The target was ferrous iron transport protein A, a small bacterial protein involved in iron uptake.

Target sequence: MVLQEKILLKDTVDDLKVKLVKVDAGQMLKARLAAMGLLPGVEFRVINNNHPGPLVIDLKGARIALGRGMAGKIFVKTSDHLKI

Starting nanobody: EVQLVESGGGLVQPGGSLRLSCAASGRYSSIGLIGWFRQAPGQEREFVALILMKSGSTDYSDSAKGRFTISRDNAKNTVYLQMNSLKPEDTGVYFCAARYQKGRSTDYWGQGTQVTVSS

Computed backbone of the complex, before any changes:
């Protein structure tokens, strides 16, 4: 898709499994996210995308709370789609 | 509750185009995403495309990229899948599915519409 490359993490729904594509942030924030395991290609699940409030993800069993500002800088794509 | 009805399937020659519609009724404003999935005989249902209803952001399977476009018309509570450059491999039953913005793992499925691409 030429006009829409990736999905912003802040725009996802609860219980959606996604793969990290890129982080559009400064090097310090990228390094902190990478230290937590948030690197391109990693899969994680959105536990709760509460608005207004932090977005909570499950990364390999660990729950991580991300502020809305940071969630607006993380691009993802879907990796485990709707299932019956 | 939301109900989904697909339409627009049919028989088409390779290279042809079809536009599928997914008409939603009920709690349309609570839907967080709508996706298209397809199932060929003897295969598991596979992802084709989805649209996030609040932002309009879309995602596609590798096989759909560049050929298919998902879009929506909120005035008609309908999501579309424009399928161009169809190949025999695209043959299958196409389902739309919806997930609410909030809550766990409840997905609502339509009954499906048949797409057949044959020479």
């Amino acid at each position: 898709m030429v006009l829409q490359e990736k999905i912003l993490l802040k725009d996802t729904v609860d219980d959606l499994k996604v793969k990290l594509v890129k982080v559009d942030a400064g090097q310090m924030l990228k390094a902190r996210l990478a230290a937590m395991g948030l690197l391109p290609g990693v899969e994680f699940r959105v536990i709760n995308n509460n608005h207004p409030g932090p977005l909570v993800i499950d990364l390999k069993g660990a729950r991580i709370a991300l502020g809305r500002g940071m969630a607006g800088k993380i691009f993802v794509k879907t990796s485990d789609h709707l299932k019956i | 509750e939301v109900q989904l009805v697909e339409s627009g399937g049919g028989l088409v020659q390779p290279g042809g185009s079809l536009r599928l519609s997914c008409a939603a009724s009920g709690r349309y404003s609570s839907i967080g995403l709508i996706g298209w999935f397809r199932q060929a005989p003897g295969q598991e249902r596979e992802f084709v495309a989805l649209i996030l209803m609040k932002s309009g952001s879309t995602d596609y399977s590798d096989s759909a990229k560049g050929r298919f476009t998902i879009s929506r018309d909120n005035a008609k509570n309908t999501v579309y899948l424009q399928m161009n450059s169809l190949k025999p491999e695209d043959t299958g039953v196409y389902f739309c599915a919806a997930r609410y913005q909030k809550g766990r793992s409840t997905d609502y499925w339509g009954q499906g519409t048949q797409v057949t691409v044959s020479s």

The site comprised target residues Glu5 to Ile7, Asp11 to Leu16, Asn48 to Asn50, Lys77, Thr78 and His81 to Ile84, mostly in loops and strands. Numbering ran sequentially along each chain, without an antibody scheme. All structures and outcomes were computed rather than measured, by comparing predicted interfaces.

Trial 1 made three changes to the nanobody: Ser55→Ala, Thr58→Lys and Gly103→Trp. Ser55 had rested on target Asp11, Thr58 had grazed Gln4 and Ile7, and the Gly103 backbone had hydrogen-bonded to Asp14. Predicted affinity increased, and all three were carried forward. Ala55 and Trp103 kept the same contacts and Lys58 stayed peripheral, so the contacts did not explain the gain.

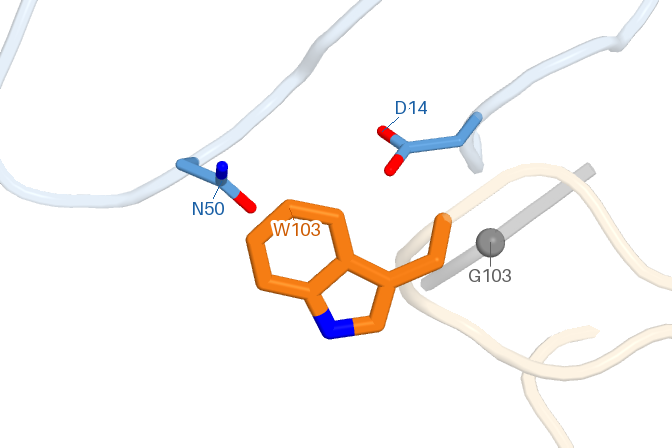
Gly103→Trp near target Asp14 and Asn50, with the old side chain gray, the new one orange and target residues blue. Only one of the repeated predictions is pictured each time, with dashes for its possible hydrogen bonds; the description keeps to bonds found in a majority of the models.

Trial 2 combined Gly32→Tyr, Ser57→Asn and Arg104→Ile. Ser57 in CDR2 had lain against target Ile7, while Gly32 and Arg104 had only brushed Val13 and Asp15. The variant ranked far lower and was dropped. It could not be placed reliably on the target, leaving the cause unclear.

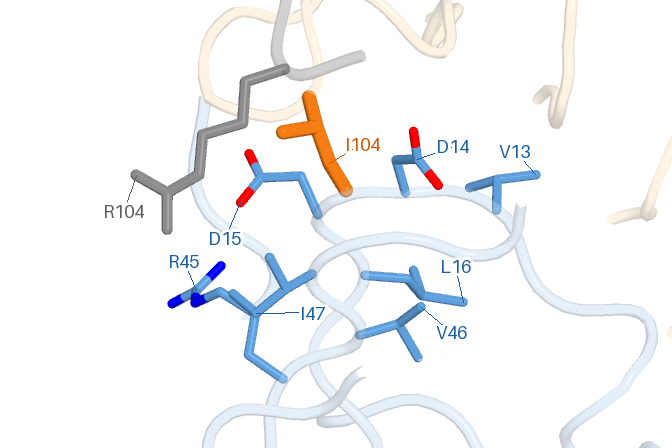
Arg104→Ile, overlaid on the earlier pose, near target Asp14, Asp15 and Arg45.

In trial 3, Leu52→Glu replaced a residue touching target Ile7 and Asp11, and Arg99→Lys one that hydrogen-bonded to the Asp15 backbone. The predicted effect was strongly negative, with no dependable binding geometry. Glutamate may have been repelled by Asp11, and lysine has less reach and fewer hydrogen-bond donors than arginine.

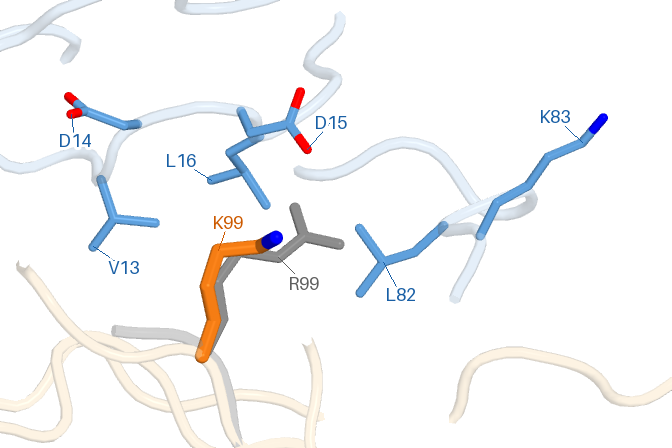
Arg99→Lys, overlaid on the earlier pose, near target Val13, Asp15 and Leu82.

Trial 4 introduced Asp59→Glu and Asp107→Leu. Asp59 had touched target Lys77 and hydrogen-bonded to both the backbone and side chain of Thr78; Asp107 had touched Ile84. The result was expected to be a weaker binder. Glu59 preserved the bonds, but Leu107 only grazed the target and framework Trp109 lost Ile84. That loosening may have outweighed new framework contacts with target His81 and Leu82.

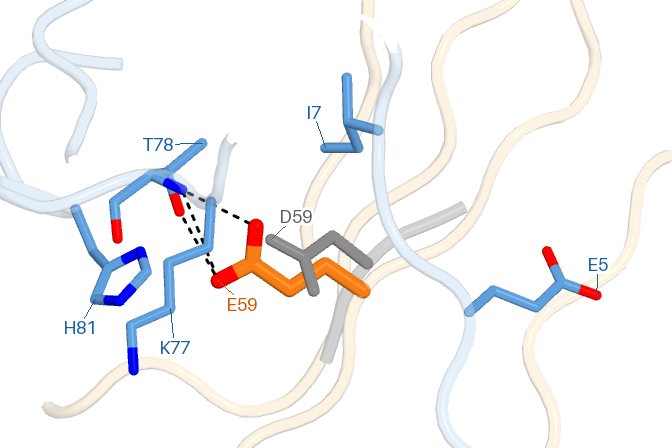
Asp59→Glu beside target Lys77 and Thr78.

Trial 5 altered CDR3 with Tyr100→Asn, Lys102→Ile and Asp107→Tyr. The old residues had, respectively, brushed target Val13, hydrogen-bonded to Asn50 and touched Ile84. Predicted affinity decreased sharply. Asn100 and Tyr107 made no lasting contact, and Ile102, whose side chain cannot hydrogen-bond, lost Asn50. The loop had probably given up too much of its hold.

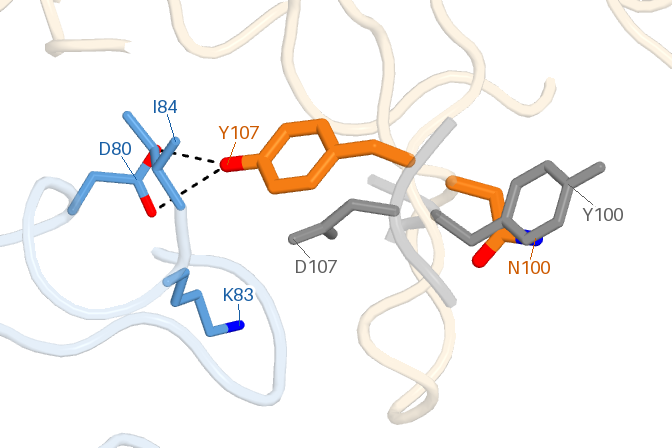
Asp107→Tyr and Tyr100→Asn, with target Asp80, Lys83 and Ile84.

Trial 6 brought together Leu50→Arg, Leu52→Arg and Tyr100→Met. Leu50 had rested on target Thr78 and Leu52 on Ile7 and Asp11, with Tyr100 just reaching Val13. This design ranked far lower, and its placement was uncertain. Two long, charged side chains plausibly fitted poorly where leucines had met a partly nonpolar surface.

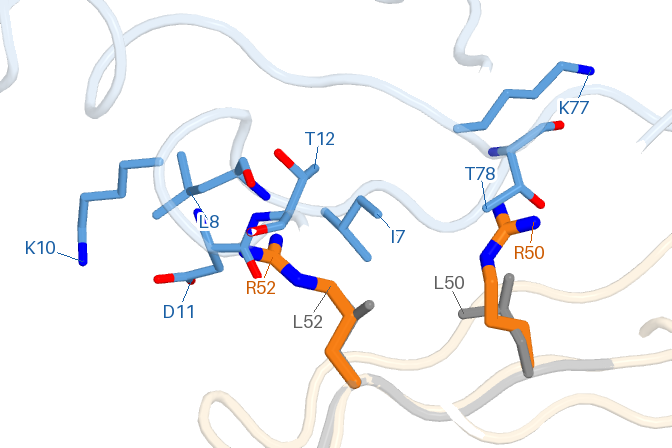
Leu52→Arg and Leu50→Arg, overlaid on the earlier pose, near target Ile7, Asp11 and Thr78.

Trial 7 tested Leu52→Phe, Met53→Leu and Lys102→Asn. Leu52 had touched target Ile7 and Asp11, Met53 had lacked a steady partner, and Lys102 had bonded to Asn50. The predicted effect was positive, and this became the best design so far. Phe52 spread across target Ile7, Thr12, Val13, Leu16 and Thr78, Leu53 stayed out of contact, and Asn102 kept the bond. Nanobody Leu33 and Arg99 also gained target Leu82. A ring covering more hydrophobic surface was the likeliest reason, though it was not tested alone.

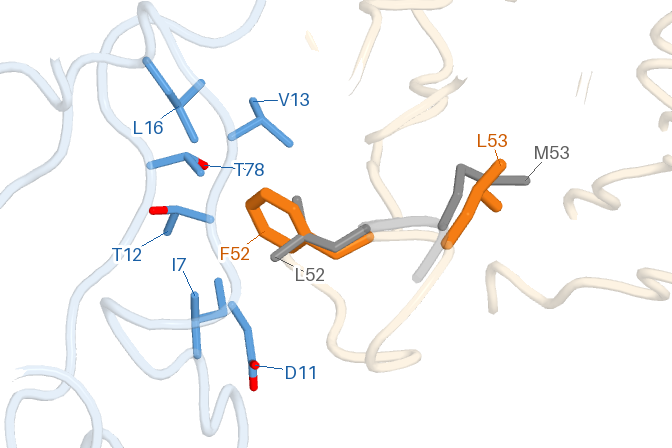
Leu52→Phe and Met53→Leu, with target Ile7, Val13, Leu16 and Thr78.

Trial 8 comprised Lys58→Thr, Asn102→Arg and Trp103→Gly. Lys58 had skimmed target Glu5 and Ile7, Asn102 had bonded to Asn50, and Trp103 had met Asp14 through packing and a backbone hydrogen bond. Predicted affinity was essentially unchanged, and the variant was not adopted. Arg102 leaned on Asn50 and Gly103 retained the backbone bond, suggesting that the tryptophan ring was dispensable.

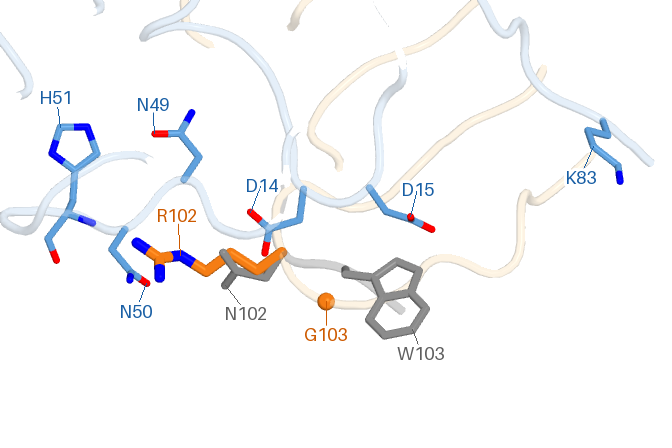
Asn102→Arg and Trp103→Gly near target Asp14 and Asn50.

Trial 9 paired Trp103→His with Arg104→Pro. Trp103 had lain against target Asp14 and bonded to it through the backbone, whereas Arg104 had no consistent contact. The pair was expected to help, and both were kept in the best design so far. His103 maintained the backbone bond, and Pro104 settled against target Asp14 and Asp15. Proline restricts backbone motion, so it may have steadied CDR3 as well as adding contact.

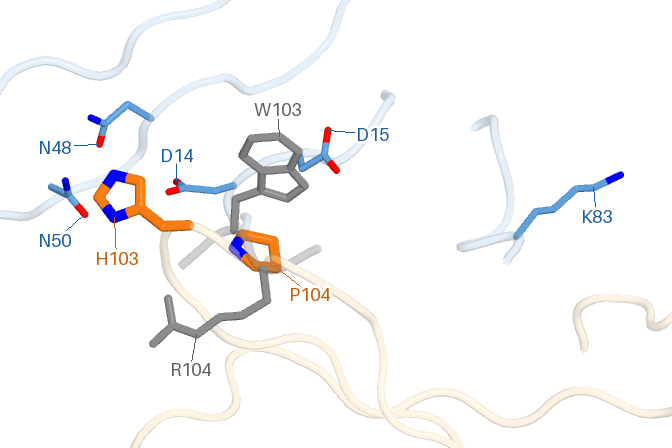
Trp103→His and Arg104→Pro beside target Asp14 and Asp15.

In trial 10, Gly32→Arg and Tyr100→Phe replaced two residues that had only skimmed target Val13. Together they were expected to hurt considerably. Arg32 now pressed on Val13 and Phe100 made no steady contact. Despite gains elsewhere, nanobody Leu33 lost Val13, and Gln101 lost its hydrogen bonds to target Thr12 and Asp14. A bulky residue in place of glycine may have displaced these neighbours.

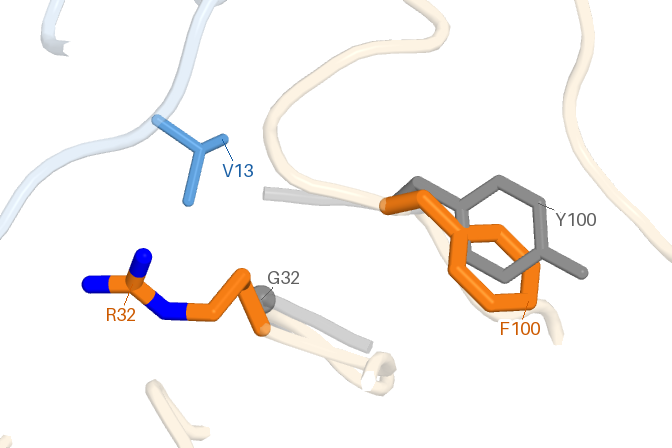
Gly32→Arg and Tyr100→Phe near target Val13.

Trial 11 applied Phe52→Thr, Lys58→His and Pro104→Ser. Phe52 had covered target Ile7, Thr12, Val13 and Leu16, Lys58 had skimmed Glu5 and Ile7, and Pro104 had rested on Asp14 and Asp15. The variant was expected to be a much weaker binder. Thr52 and Ser104 hardly reached the target, and Asn102 lost its bond to Asn50. New hydrogen bonds from His58 to target Lys6 and from His103 to Asp15 apparently could not replace the lost packing.

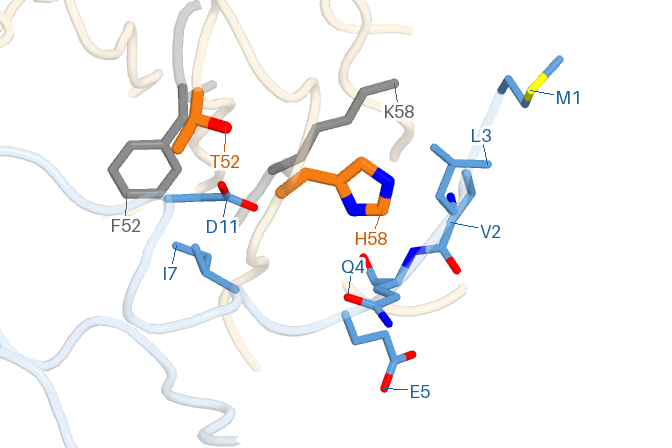
Phe52→Thr and Lys58→His, with target Glu5, Ile7 and Asp11.

Trial 12 involved Leu50→Ala, Phe52→Leu and Asn102→Asp. Leu50 had touched target Thr78, Phe52 the patch around Ile7 and Val13, and Asn102 had bonded to Asp14 and Asn50. It ranked lower. The nanobody shifted, bringing Ala50 and Leu52 onto target Leu82 and breaking the bond from Asp59 to the Thr78 backbone. Smaller side chains may have let the interface slide, while Asp102, which lost both bonds, may have been repelled by Asp14.

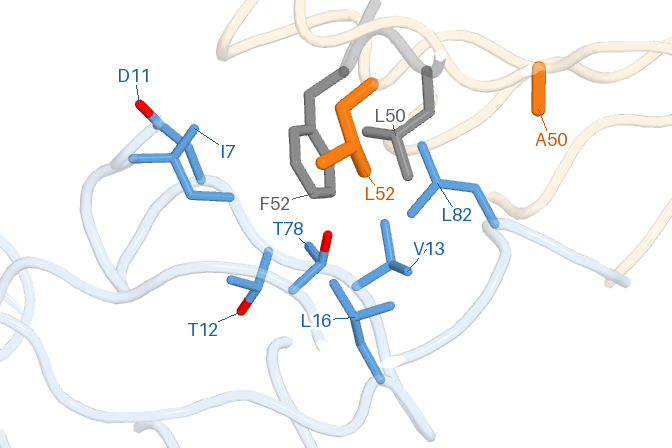
Phe52→Leu and Leu50→Ala, with target Ile7, Val13, Thr78 and Leu82.

Trial 13 joined Gly32→Lys to Arg99→Leu. Gly32 had grazed target Val13; Arg99 had lain along Val13 and Leu82 while bonding to the Asp15 backbone. Predicted affinity decreased steeply, and no trustworthy complex emerged. Leucine could not supply that side-chain bond, and lysine may have crowded CDR1.

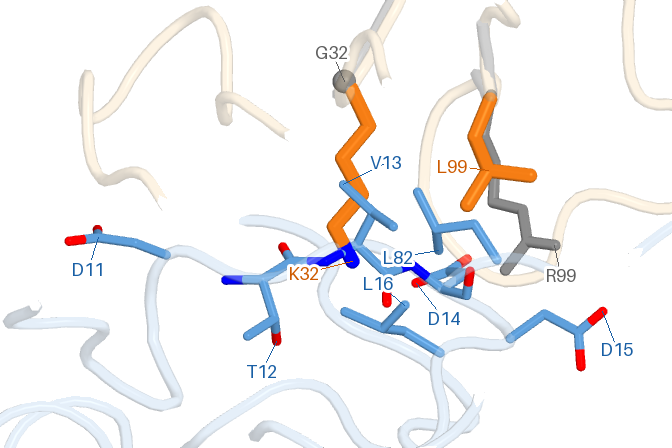
Arg99→Leu and Gly32→Lys, overlaid on the earlier pose, near target Val13, Asp15 and Leu82.

Trial 14 changed CDR2 with Ser57→Asn and Asp59→Tyr. Both old residues had touched target Ile7, and Asp59 had also formed a salt bridge with Lys77 and hydrogen bonds with Thr78. The predicted effect was large and negative. Asn57 still touched Ile7, but Tyr59 met only Glu5, and nanobody Leu50, Phe52 and Arg99 each lost a contact. Removing the carboxylate had probably released an anchor.

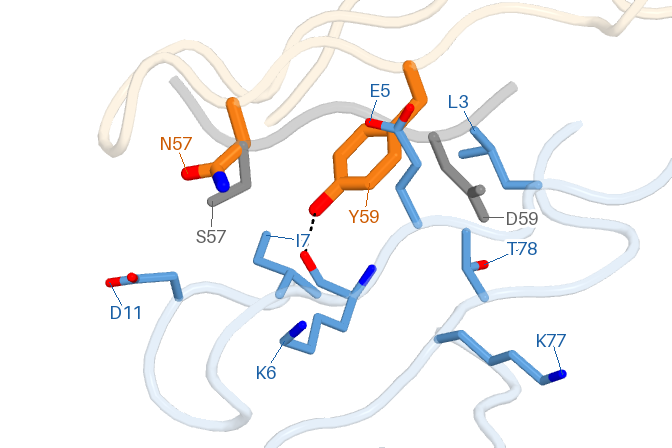
Asp59→Tyr and Ser57→Asn near target Glu5, Ile7, Lys77 and Thr78.

Trial 15 consisted of Leu33→Asp, Leu50→Ala and Phe52→Pro. Leu33 in CDR1 had contacted target Val13, Leu16 and Leu82, Leu50 had met Thr78, and Phe52 had covered the adjoining patch. The design ranked far lower, without a credible docked position. Shrinking two hydrophobic residues and charging a third probably dismantled the nonpolar centre of the interface.

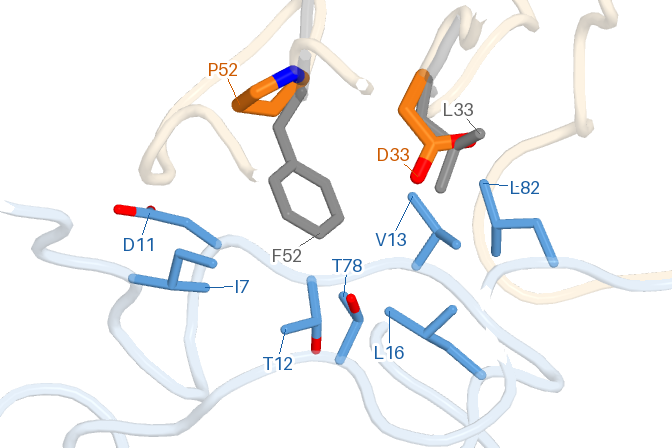
Phe52→Pro and Leu33→Asp, overlaid on the earlier pose, near target Val13, Leu16 and Leu82.

Trial 16 carried Asp59→Lys, Gln101→Tyr and His103→Ser. Asp59 had held target Lys77 and Thr78, Gln101 had touched Val13 and bonded to the Thr12 and Asp14 backbones, and His103 had bonded to Asp14. These changes were expected to hurt badly, and the binding mode was left unresolved. Lys59 would have faced a like charge in Lys77, and tyrosine may not have reproduced glutamine's bond to Thr12.

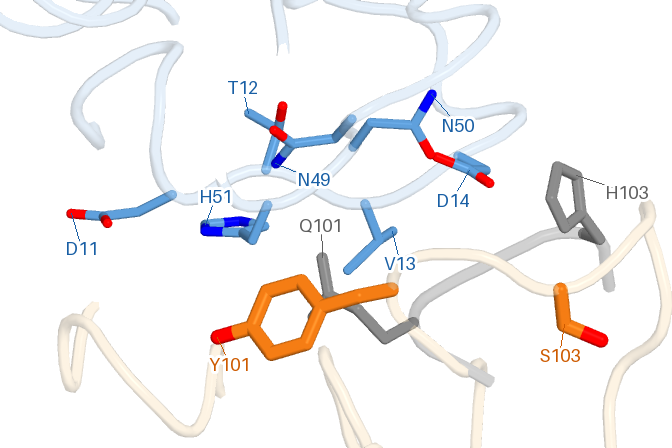
Gln101→Tyr and His103→Ser near target Thr12, Val13 and Asp14.

Trial 17 grouped Phe52→Gly, Asp59→Tyr and Gln101→Arg. The old residues had engaged the target's Ile7 and Val13 patch, Lys77 and Thr78, and Thr12 to Asp14, respectively. A far weaker binder was predicted, with no reliable orientation. Three well-connected positions changed together, so their shares of the loss could not be separated.

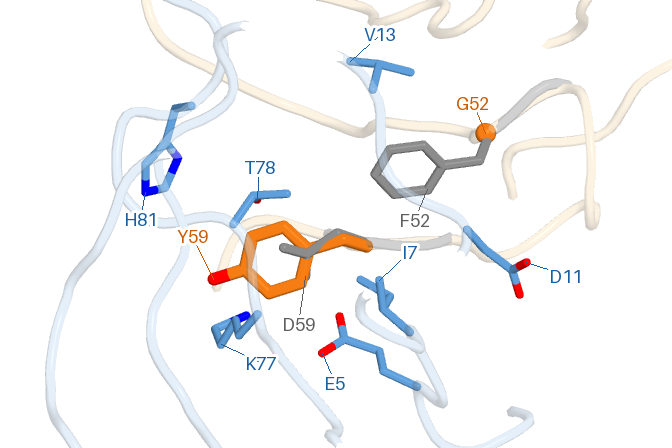
Asp59→Tyr and Phe52→Gly, overlaid on the earlier pose, near target Ile7, Lys77 and Thr78.

Trial 18 examined Phe52→Leu, Asn102→Ser and Pro104→His. Phe52 had spanned target Ile7, Thr12, Val13 and Leu16, Asn102 had bonded to Asp14 and Asn50, and Pro104 had touched Asp14 and Asp15. Predicted affinity decreased. Leu52 reached only Ile7 and Asp11, Ser102 lost both bonds, and His104 kept just Asp15. Thinner contact at all three positions probably explained the decline.

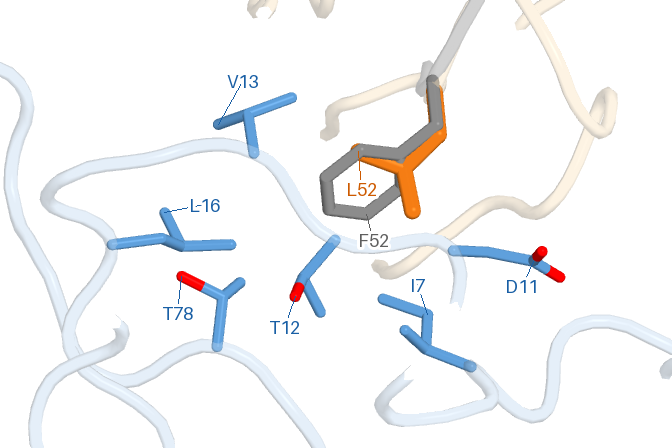
Phe52→Leu, with target Ile7, Asp11, Val13 and Leu16.

The best design overall came from trial 9 and ranked far higher than the start, with a moderately confident predicted interface. It carried Leu52→Phe, Met53→Leu, Ser55→Ala, Thr58→Lys, Lys102→Asn, Gly103→His and Arg104→Pro.

Final sequence: EVQLVESGGGLVQPGGSLRLSCAASGRYSSIGLIGWFRQAPGQEREFVALIFLKAGSKDYSDSAKGRFTISRDNAKNTVYLQMNSLKPEDTGVYFCAARYQNHPSTDYWGQGTQVTVSS

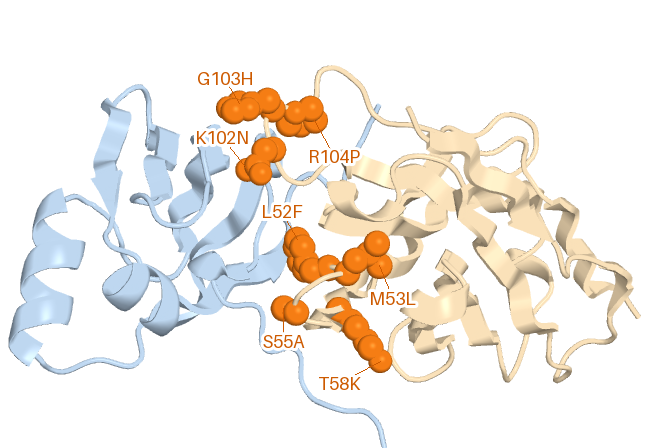
The whole final complex, with the target pale blue, the nanobody pale orange and side chains differing from the start as orange spheres.

The predictions favored hydrophobic packing bordered by polar anchors, although no change was tested alone. Nanobody Phe52 and Leu33 covered the target patch formed by Ile7, Val13, Leu16 and Leu82, with Leu50 on Thr78 and framework Phe37 and Trp109 on the target's tail. Asp59 supplied a short acidic side chain for target Lys77 and Thr78. In CDR3, the favored arrangement had Arg99 and Gln101 bonding to the target backbone between Thr12 and Asp15, polar Asn102 reaching Asp14 and Asn50, and Pro104 against Asp14 and Asp15. Position 103 bonded through its backbone and accepted glycine, tryptophan or histidine. The predictions argued against designs with small or charged residues at 33, 50 or 52, bulk at 32, no carboxylate at 59, or replacements for Arg99 and Gln101.